# Mapping the interface between a three-helix minibinder and a plasmid stabilization protein

## The covered surface

The binder covered a surface built mainly from target helices and completed by nearby loops, among them the one at the amino terminus. Greasy side chains there lie close to several basic ones. The target was a plasmid stabilization system protein from the Patescibacteria group, possibly a single domain of it. All structures and outcomes described here were computed, not measured, and whether any design really binds is unknown.

Target sequence: MQHFLSKQFEKSFSKLSRGVKSKAIGQLTIFVVDHMDVRLNNHSLAGKWSNYRSINITGNIRAIYIEVNENTARFVDIGSHPKLYG

Starting minibinder, 94 residues: NDDDDDDDEFDKLLDQALRFFRLIQQAKGNKSAMRKLLKSNKDQIEKFIKFFEKQKEKLKAKPKPDKEEKDIIGGLALYMDLLKKIYKEFMEEQ

Structure prediction before any mutation:
């Protein structure tokens, strides 16, 4: 799966702790190889995030993306559950 | 004091990892752009790889490695494998 990172994603990423940044890079690498890898817990979202998907970064941190087409994803944000959904 | 500099280097390593990850994604599908990107950043990429291997060896040598350090090295290891494969593919020896 090809992907690119939005400006908002990069802004949110820059505020993450060192450990979370490392986890995010690791999870994004897994995503490039196999976006449905079980370690990602990749799943669709509902409500205001309908048409978007989520992958896990840490227990609290998620990365949100939308499929631009069958082979391309755009990551739109990263953060904790309250920041993203609340 | 001297060991505190290793933590600053680790933060720089993470910042560089995201920077190169982003740049590689932007050059995807364009072999000429990818080769130019890699050549322009050759020294930084090589320093990044060497520093990662140093941290990995330090962690491997610990009798009881810290969980956070283990997680950080583990997360970066997959990226490093991807970066090395891309680097070899486009930089070709001679």
């Amino acid at each position: 799966m090809q992907h690119f990172l939005s400006k908002q994603f990069e802004k949110s990423f820059s505020k993450l702790s060192r450990g979370v940044k490392s986890k995010a890079i690791g999870q994004l690498t897994i995503f490039v190889v196999d976006h449905m890898d079980v370690r990602l817990n990749n799943h669709s979202l509902a409500g205001k995030w309908s048409n978007y998907r989520s992958i896990n970064i840490t227990g609290n941190i998620r990365a949100i993306y939308i499929e631009v087409n069958e082979n391309t994803a755009r990551f739109v944000d990263i953060g904790s559950h309250p920041k993203l959904y609340g | 004091n001297d060991d505190d500099d290793d933590d600053d280097e680790f933060d720089k390593l993470l910042d560089q990892a995201l920077r190169f990850f982003r740049l590689i994604q932007q050059a995807k599908g364009n072999k000429s752009a990818m080769r130019k990107l890699l050549k322009s950043n050759k020294d930084q990429i090589e320093k990044f790889i060497k520093f990662f291997e140093k941290q990995k060896e330090k962690l491997k040598a610990k009798p009881k490695p810290d969980k956070e350090e283990k997680d950080i090295i583990g997360g970066l290891a997959l990226y490093m494998d991807l970066l090395k494969k891309i680097y070899k593919e486009f930089m070709e020896e001679q």

In the starting model, helix 1 of the binder set Asp7, Asp11 and Asp15 against target Arg18 and Lys21, and Leu18 and Phe21 against nonpolar target residues. Helix 3 added Ile72, Leu76, Leu78, Tyr79 and Leu82. This design was the first reference; each variant was compared with the reference of its moment.

## The amino-terminal end of helix 1

The first mutation was p.Asp11Tyr. The variant's predicted binding to the target paralleled that of the reference, which was kept. Asp11 had packed against target Arg18 and formed a salt bridge with it; Tyr11 kept only the packing. Binder Glu68 and Asp71 gained contacts with target Arg18 and Lys23, which may have offset the lost charge pairing.

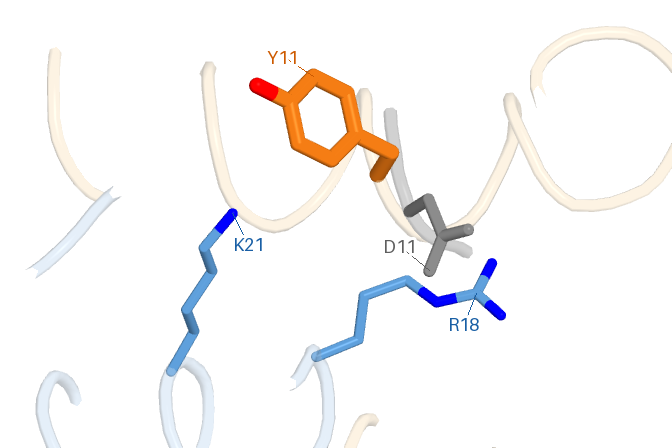
Close-up of p.Asp11Tyr with target Arg18 and Lys21; the old side chain is gray, the new one orange and the target's residues blue. These views use one predicted model apiece and draw its polar contacts as dashes; the discussion ignores those that don't recur across predictions.

## The target-facing side of helix 3

The next mutation was p.Tyr79His. Relative to the reference, it was not predicted to alter the association with the target, and it was not carried forward. Tyr79 had packed on target Ile25, and His79 did the same. Both side chains are aromatic, which probably explains why the exchange was tolerated.

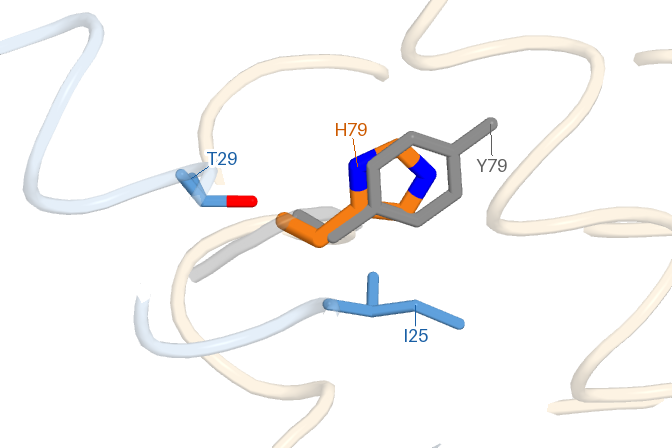
Close-up of p.Tyr79His with target Ile25 and Thr29.

At the neighboring position, the mutation was p.Leu78Glu. From what the model says, it likely had no effect on binding, and the reference stood. Glu78 still packed on target Ile30, as Leu78 had, and gained a salt bridge with target Arg39. That charge pairing may have compensated for placing an acid beside a nonpolar residue.

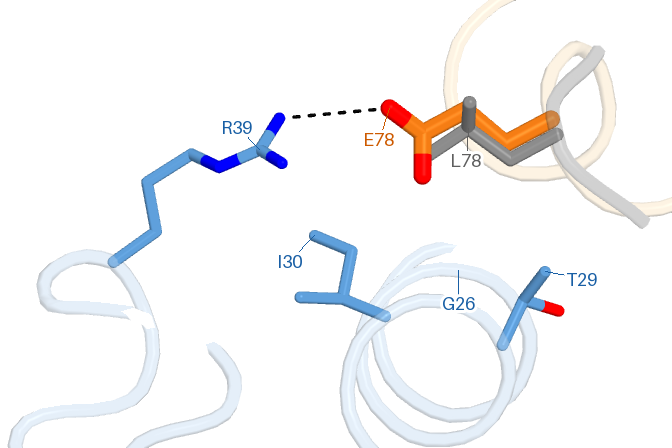
Close-up of p.Leu78Glu with target Gly26, Thr29, Ile30 and Arg39.

The mutation p.Leu76Arg followed. The complex between the target and this variant was predicted to be as tight as the reference, which was retained. Leu76 had packed on target Ile25; Arg76 lost that contact and came only lightly against Ser22. Binder Gln25 gained packing on target Val32, but the contacts do not establish why the loss was harmless.

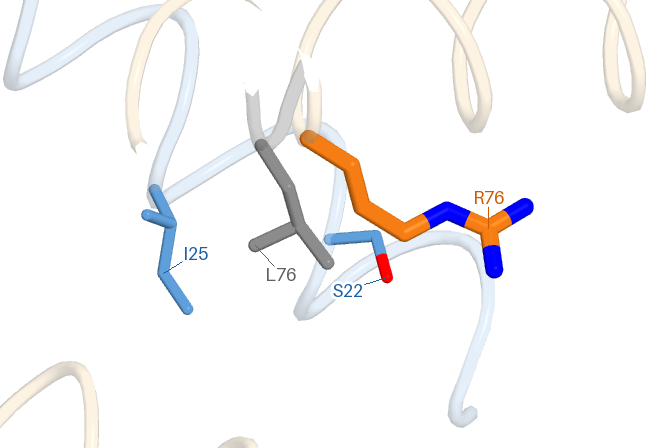
Close-up of p.Leu76Arg with target Ser22 and Ile25.

Near the start of helix 3, the mutation was p.Asp71Tyr. The variant's predicted binding to the target outperformed the reference, and it became the new reference. Asp71 had made only slight contact with target Ser22, whereas Tyr71 packed on Gly19, Lys23 and Thr58. The larger aromatic surface plausibly accounts for the gain, although binder Leu18 and Gln25 also acquired contacts, with target Phe9 and Val32.

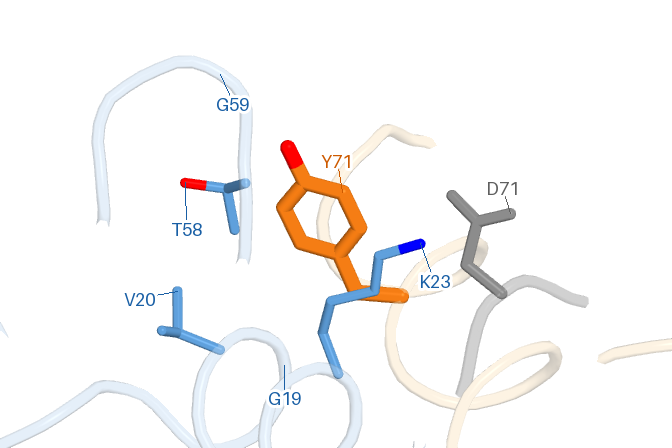
Close-up of p.Asp71Tyr with target Gly19, Val20, Lys23, Thr58 and Gly59.

Farther along the helix, the mutation was p.Leu82Tyr. Relative to the reference, it was predicted to strengthen the association with the target, and it was carried forward. Leu82 had packed on target Thr29; Tyr82 kept that contact and added Val32. Its greater size probably allowed it to cover both residues.

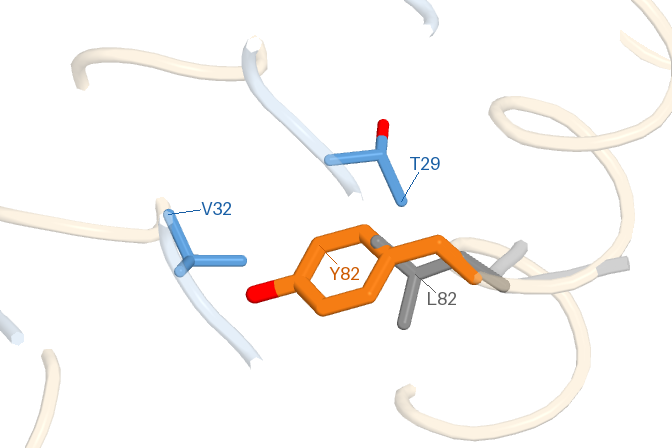
Close-up of p.Leu82Tyr with target Thr29 and Val32.

## The center of helix 1 and position 75 of helix 3

Here p.Arg19Tyr was combined with p.Gly75Pro. From what the model says, the pair likely diminished binding by a large margin, and the reference was kept. Tyr19 lost the slight contact that Arg19 had made with target Glu10. Pro75 packed on target Ser22 and Lys23, which Gly75 had only grazed. Proline commonly disrupts helices and may have done so here, but the two effects were not separated.

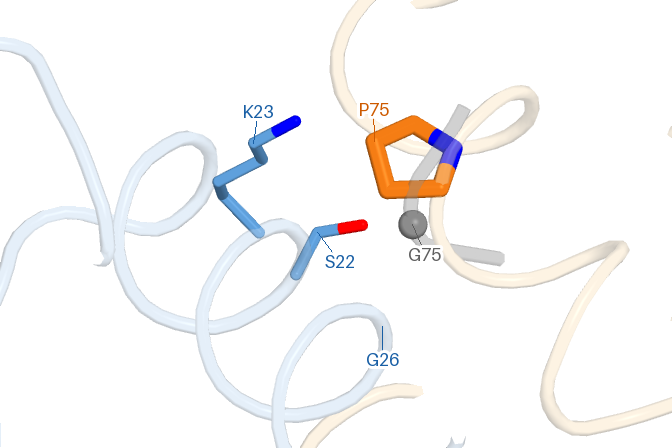
Close-up of p.Gly75Pro with target Ser22, Lys23 and Gly26.

The following variant paired p.Leu18Tyr with p.Gly75Thr. The complex between the target and this variant was predicted to be less tight than the reference, which stood. Tyr18 lost target Phe9, kept Leu5 and Phe13, and gained Ile25. Thr75 formed a hydrogen bond to target Ser22 and packed on Lys23. Elsewhere, the salt bridge between binder Asp15 and target Lys21 disappeared, a plausible cost that cannot be assigned to either mutation.

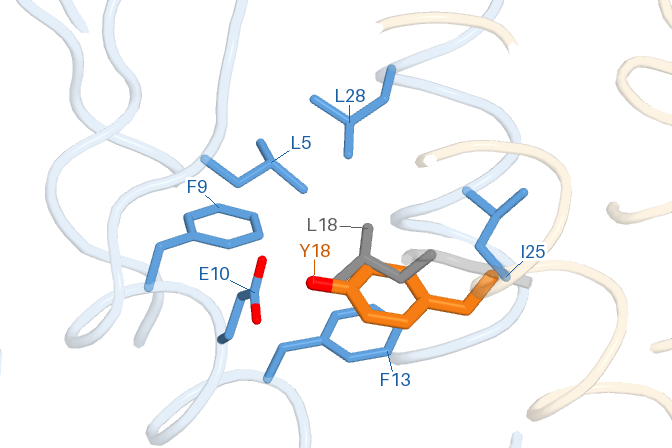
Close-up of p.Leu18Tyr with target Leu5, Phe9, Glu10, Phe13, Ile25 and Leu28.

Two further positions changed together in p.Asp15Trp and p.Phe21Tyr. The variant's predicted binding to the target fell far below that of the reference, which was unchanged. Trp15 gave up the salt bridge with target Lys21 and packed on Glu10 and Phe13 instead. Tyr21 kept the contacts of Phe21 with target His3, Leu28, Thr29 and Val32, adding hydrogen bonds to His3 and the backbone of Leu28. Losing the acid opposite Lys21 may have contributed, but the pair leaves this unresolved.

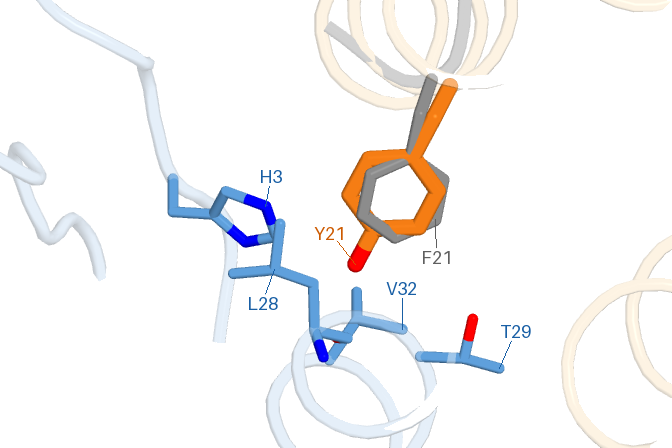
Close-up of p.Phe21Tyr with target His3, Leu28, Thr29 and Val32.

Next, p.Leu14Met was joined with p.Arg19Val. Relative to the reference, the pair was predicted to weaken the association with the target greatly, and it was not adopted. Met14 kept target Lys21 but exchanged Arg18 for Phe13. Val19 lost the slight contact of Arg19 with target Glu10. Removing a positive charge near that acid may have been unfavorable, although the contribution of Met14 is unknown.

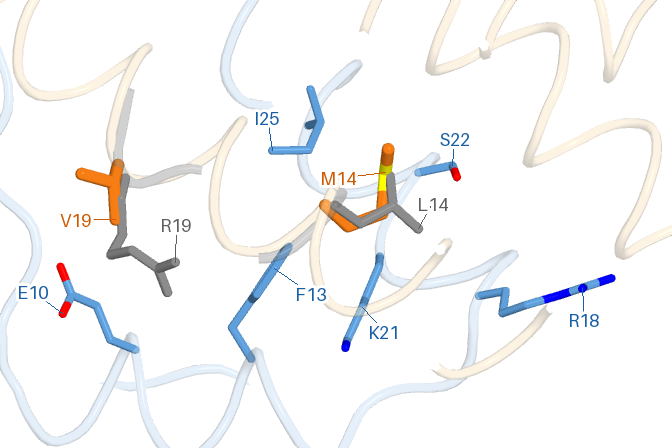
Close-up of p.Leu14Met and p.Arg19Val with target Glu10, Phe13, Arg18, Lys21, Ser22 and Ile25.

Position 18 was then changed alone, by p.Leu18Arg. From what the model says, this mutation likely diminished binding severely, and the reference remained. Leu18 had packed on target Leu5, Phe9 and Phe13; Arg18 of the binder kept only Phe13 and gained a salt bridge with target Glu10. A charged side chain probably suits this largely nonpolar site poorly, even with an acid within reach.

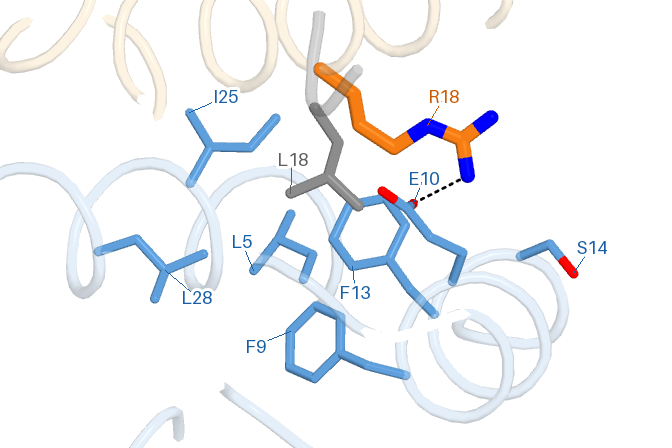
Close-up of p.Leu18Arg with target Leu5, Phe9, Glu10, Phe13, Ser14, Ile25 and Leu28.

## Helix 1 from Asp11 to the target's amino-terminal loop

Toward the end of helix 1, p.Arg22Ala was combined with p.Gln25Val. The complex between the target and this variant was predicted to be tighter than the reference, and both mutations were carried forward. Arg22 had formed a salt bridge with target Glu10, whereas Ala22 packed on Phe4 and Leu5. Val25 kept the contact of Gln25 with target Val32 and exchanged His3 for Phe4. Nonpolar side chains plausibly suit this greasy loop, but the mutations were not tested separately.

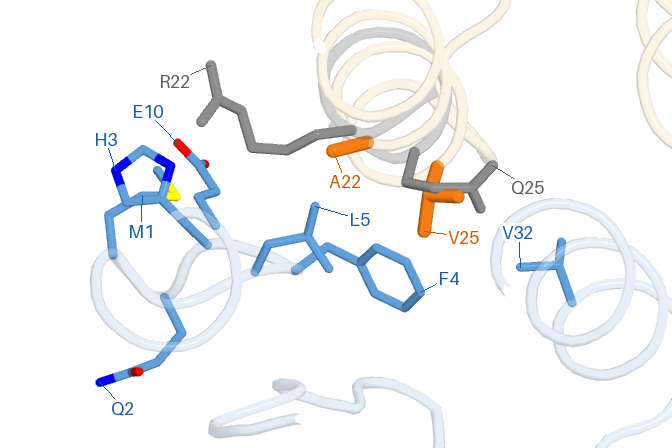
Close-up of p.Arg22Ala and p.Gln25Val with target Met1, Gln2, His3, Phe4, Leu5, Glu10 and Val32.

Position 11 was revisited with p.Asp11Leu. The variant's predicted binding to the target paralleled that of the reference, which was retained. Asp11 now lay only lightly against target Arg18 and Lys21, while Leu11 packed on both. This gain may have been balanced by losses elsewhere, including the contacts of binder Gln26 with target His3 and Phe4.

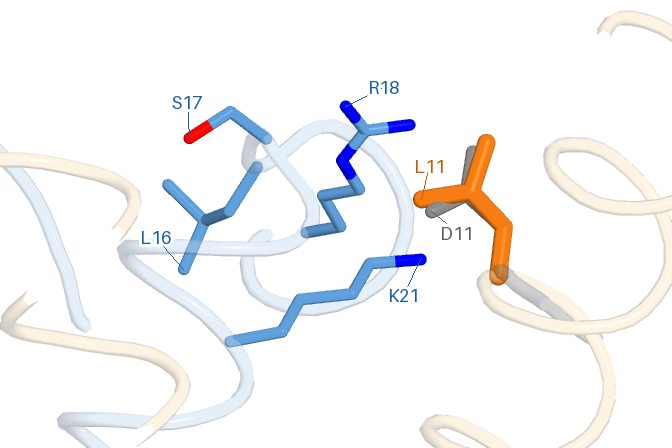
Close-up of p.Asp11Leu with target Leu16, Ser17, Arg18 and Lys21.

The next variant joined p.Leu18Val with p.Ala27Leu. Relative to the reference, the pair was predicted to strengthen the association with the target, and both mutations were carried forward. Val18 gave up target Phe9 but kept Leu5, Phe13 and Ile25. Leu27 lightly met target Met1, where Ala27 had touched nothing. Binder Glu68 also regained hydrogen bonds to target Ser17 and the backbone of Gly19, a possible source of the gain, though neither mutation can be credited alone.

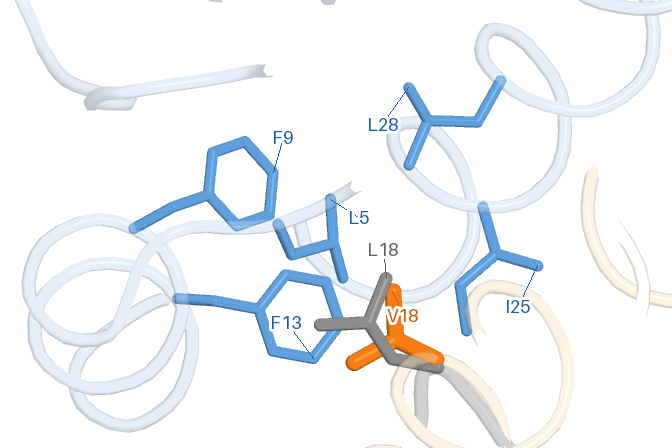
Close-up of p.Leu18Val with target Leu5, Phe9, Phe13, Ile25 and Leu28.

## Both helices around the basic patch

In this variant, p.Asp15His accompanied p.Tyr71Ala. From what the model says, the pair likely diminished binding, and the reference was kept. His15 lost the salt bridge with target Lys21 and made only slight contacts with Glu10, Phe13 and Ser14. Ala71 kept Gly19 but lost target Lys23 and Thr58, as expected for a much smaller side chain. The two losses cannot be weighed separately.

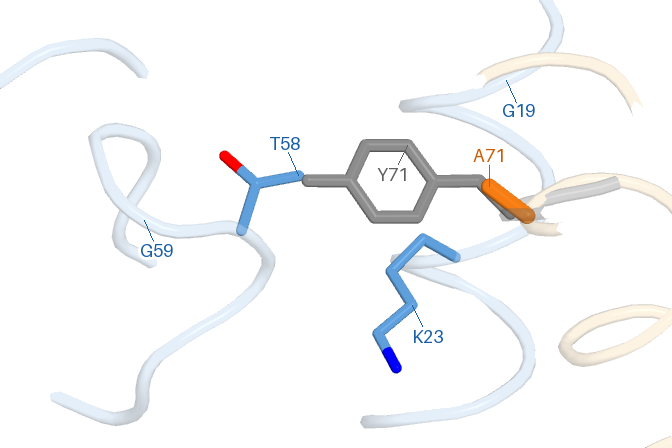
Close-up of p.Tyr71Ala with target Gly19, Lys23, Thr58 and Gly59.

Another pair comprised p.Arg19Lys and p.Gly75Gln. The complex between the target and this variant was predicted to be less tight than the reference, which remained in place. Lys19 still packed on target Glu10, as Arg19 had. Gln75 packed on target Ser22 and Lys23, where Gly75 had made only slight contacts with Ser22 and Gly26. The added bulk at position 75 may have been harmful, but the pair does not prove it.

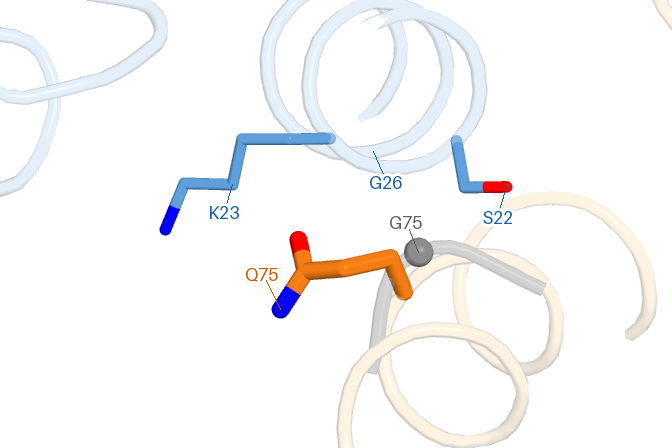
Close-up of p.Gly75Gln with target Ser22, Lys23 and Gly26.

On helix 3, the single mutation was p.Leu76Tyr. The variant's predicted binding to the target fell far below that of the reference, which was unchanged. Leu76 had only grazed target Ser22; Tyr76 packed on it and formed a hydrogen bond. Meanwhile, binder Phe21 and Ala22 lost target Phe4. The larger ring may have disturbed the fit, since its own contacts do not explain the decline.

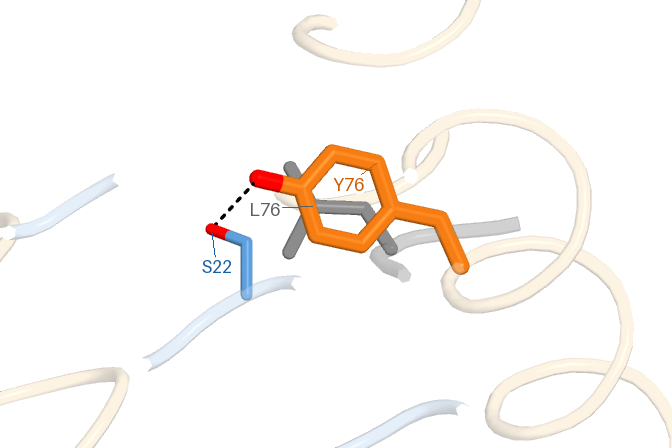
Close-up of p.Leu76Tyr with target Ser22.

Near the beginning of helix 1, the mutation was p.Phe10Glu. Relative to the reference, it was predicted to weaken the association with the target, and it was not adopted. Phe10 had packed on target Arg18; Glu10 of the binder formed a salt bridge with it instead. Binder Phe21, Ala22 and Val25 all lost target Phe4, so the new charge pairing probably did not repay the lost nonpolar contact.

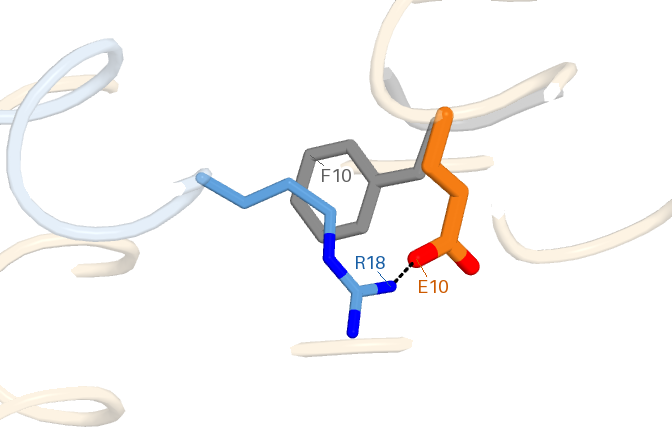
Close-up of p.Phe10Glu with target Arg18.

## The final complex

The best design overall was the reference established by p.Leu18Val and p.Ala27Leu, which also carried p.Asp71Tyr, p.Leu82Tyr, p.Arg22Ala and p.Gln25Val. It was predicted to bind far better than the starting design, with a confidently modelled interface.

Final minibinder: NDDDDDDDEFDKLLDQAVRFFALIVQLKGNKSAMRKLLKSNKDQIEKFIKFFEKQKEKLKAKPKPDKEEKYIIGGLALYMDYLKKIYKEFMEEQ

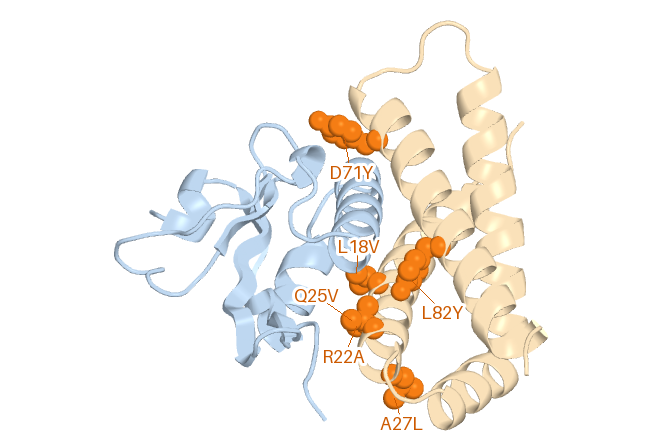
The whole final complex, with the target pale blue, the binder pale orange and the side chains that differ from the start shown as orange spheres.

## What this target wants from a binder

The predictions favor aromatic side chains at binder positions 71 and 82, where tyrosine reached target Lys23 and Thr58, and Thr29 and Val32, respectively. Position 18 favors a compact nonpolar residue against target Leu5, Phe13 and Ile25. Arginine alone was strongly disfavored there, while the evidence on valine and tyrosine came from pairs. Small nonpolar residues at 22 and 25 appear to suit target Phe4, again as a pair.

Around target Arg18 and Lys21, the predictions favor phenylalanine over glutamate at position 10. An acid at 15 is probably worth keeping, although both replacements were tested in combination. Position 11 tolerated tyrosine and leucine, so its acid seems dispensable. Arginine at 19 and glycine at 75 are prudent choices, since every variant changing them fared worse, but always with a second mutation present.

Positions 76, 78 and 79 tolerated arginine, glutamate and histidine, respectively, yet tyrosine at 76 was strongly disfavored. The broader caution is that an added hydrogen bond or salt bridge did not ensure a better prediction when nonpolar contacts or the overall fit suffered.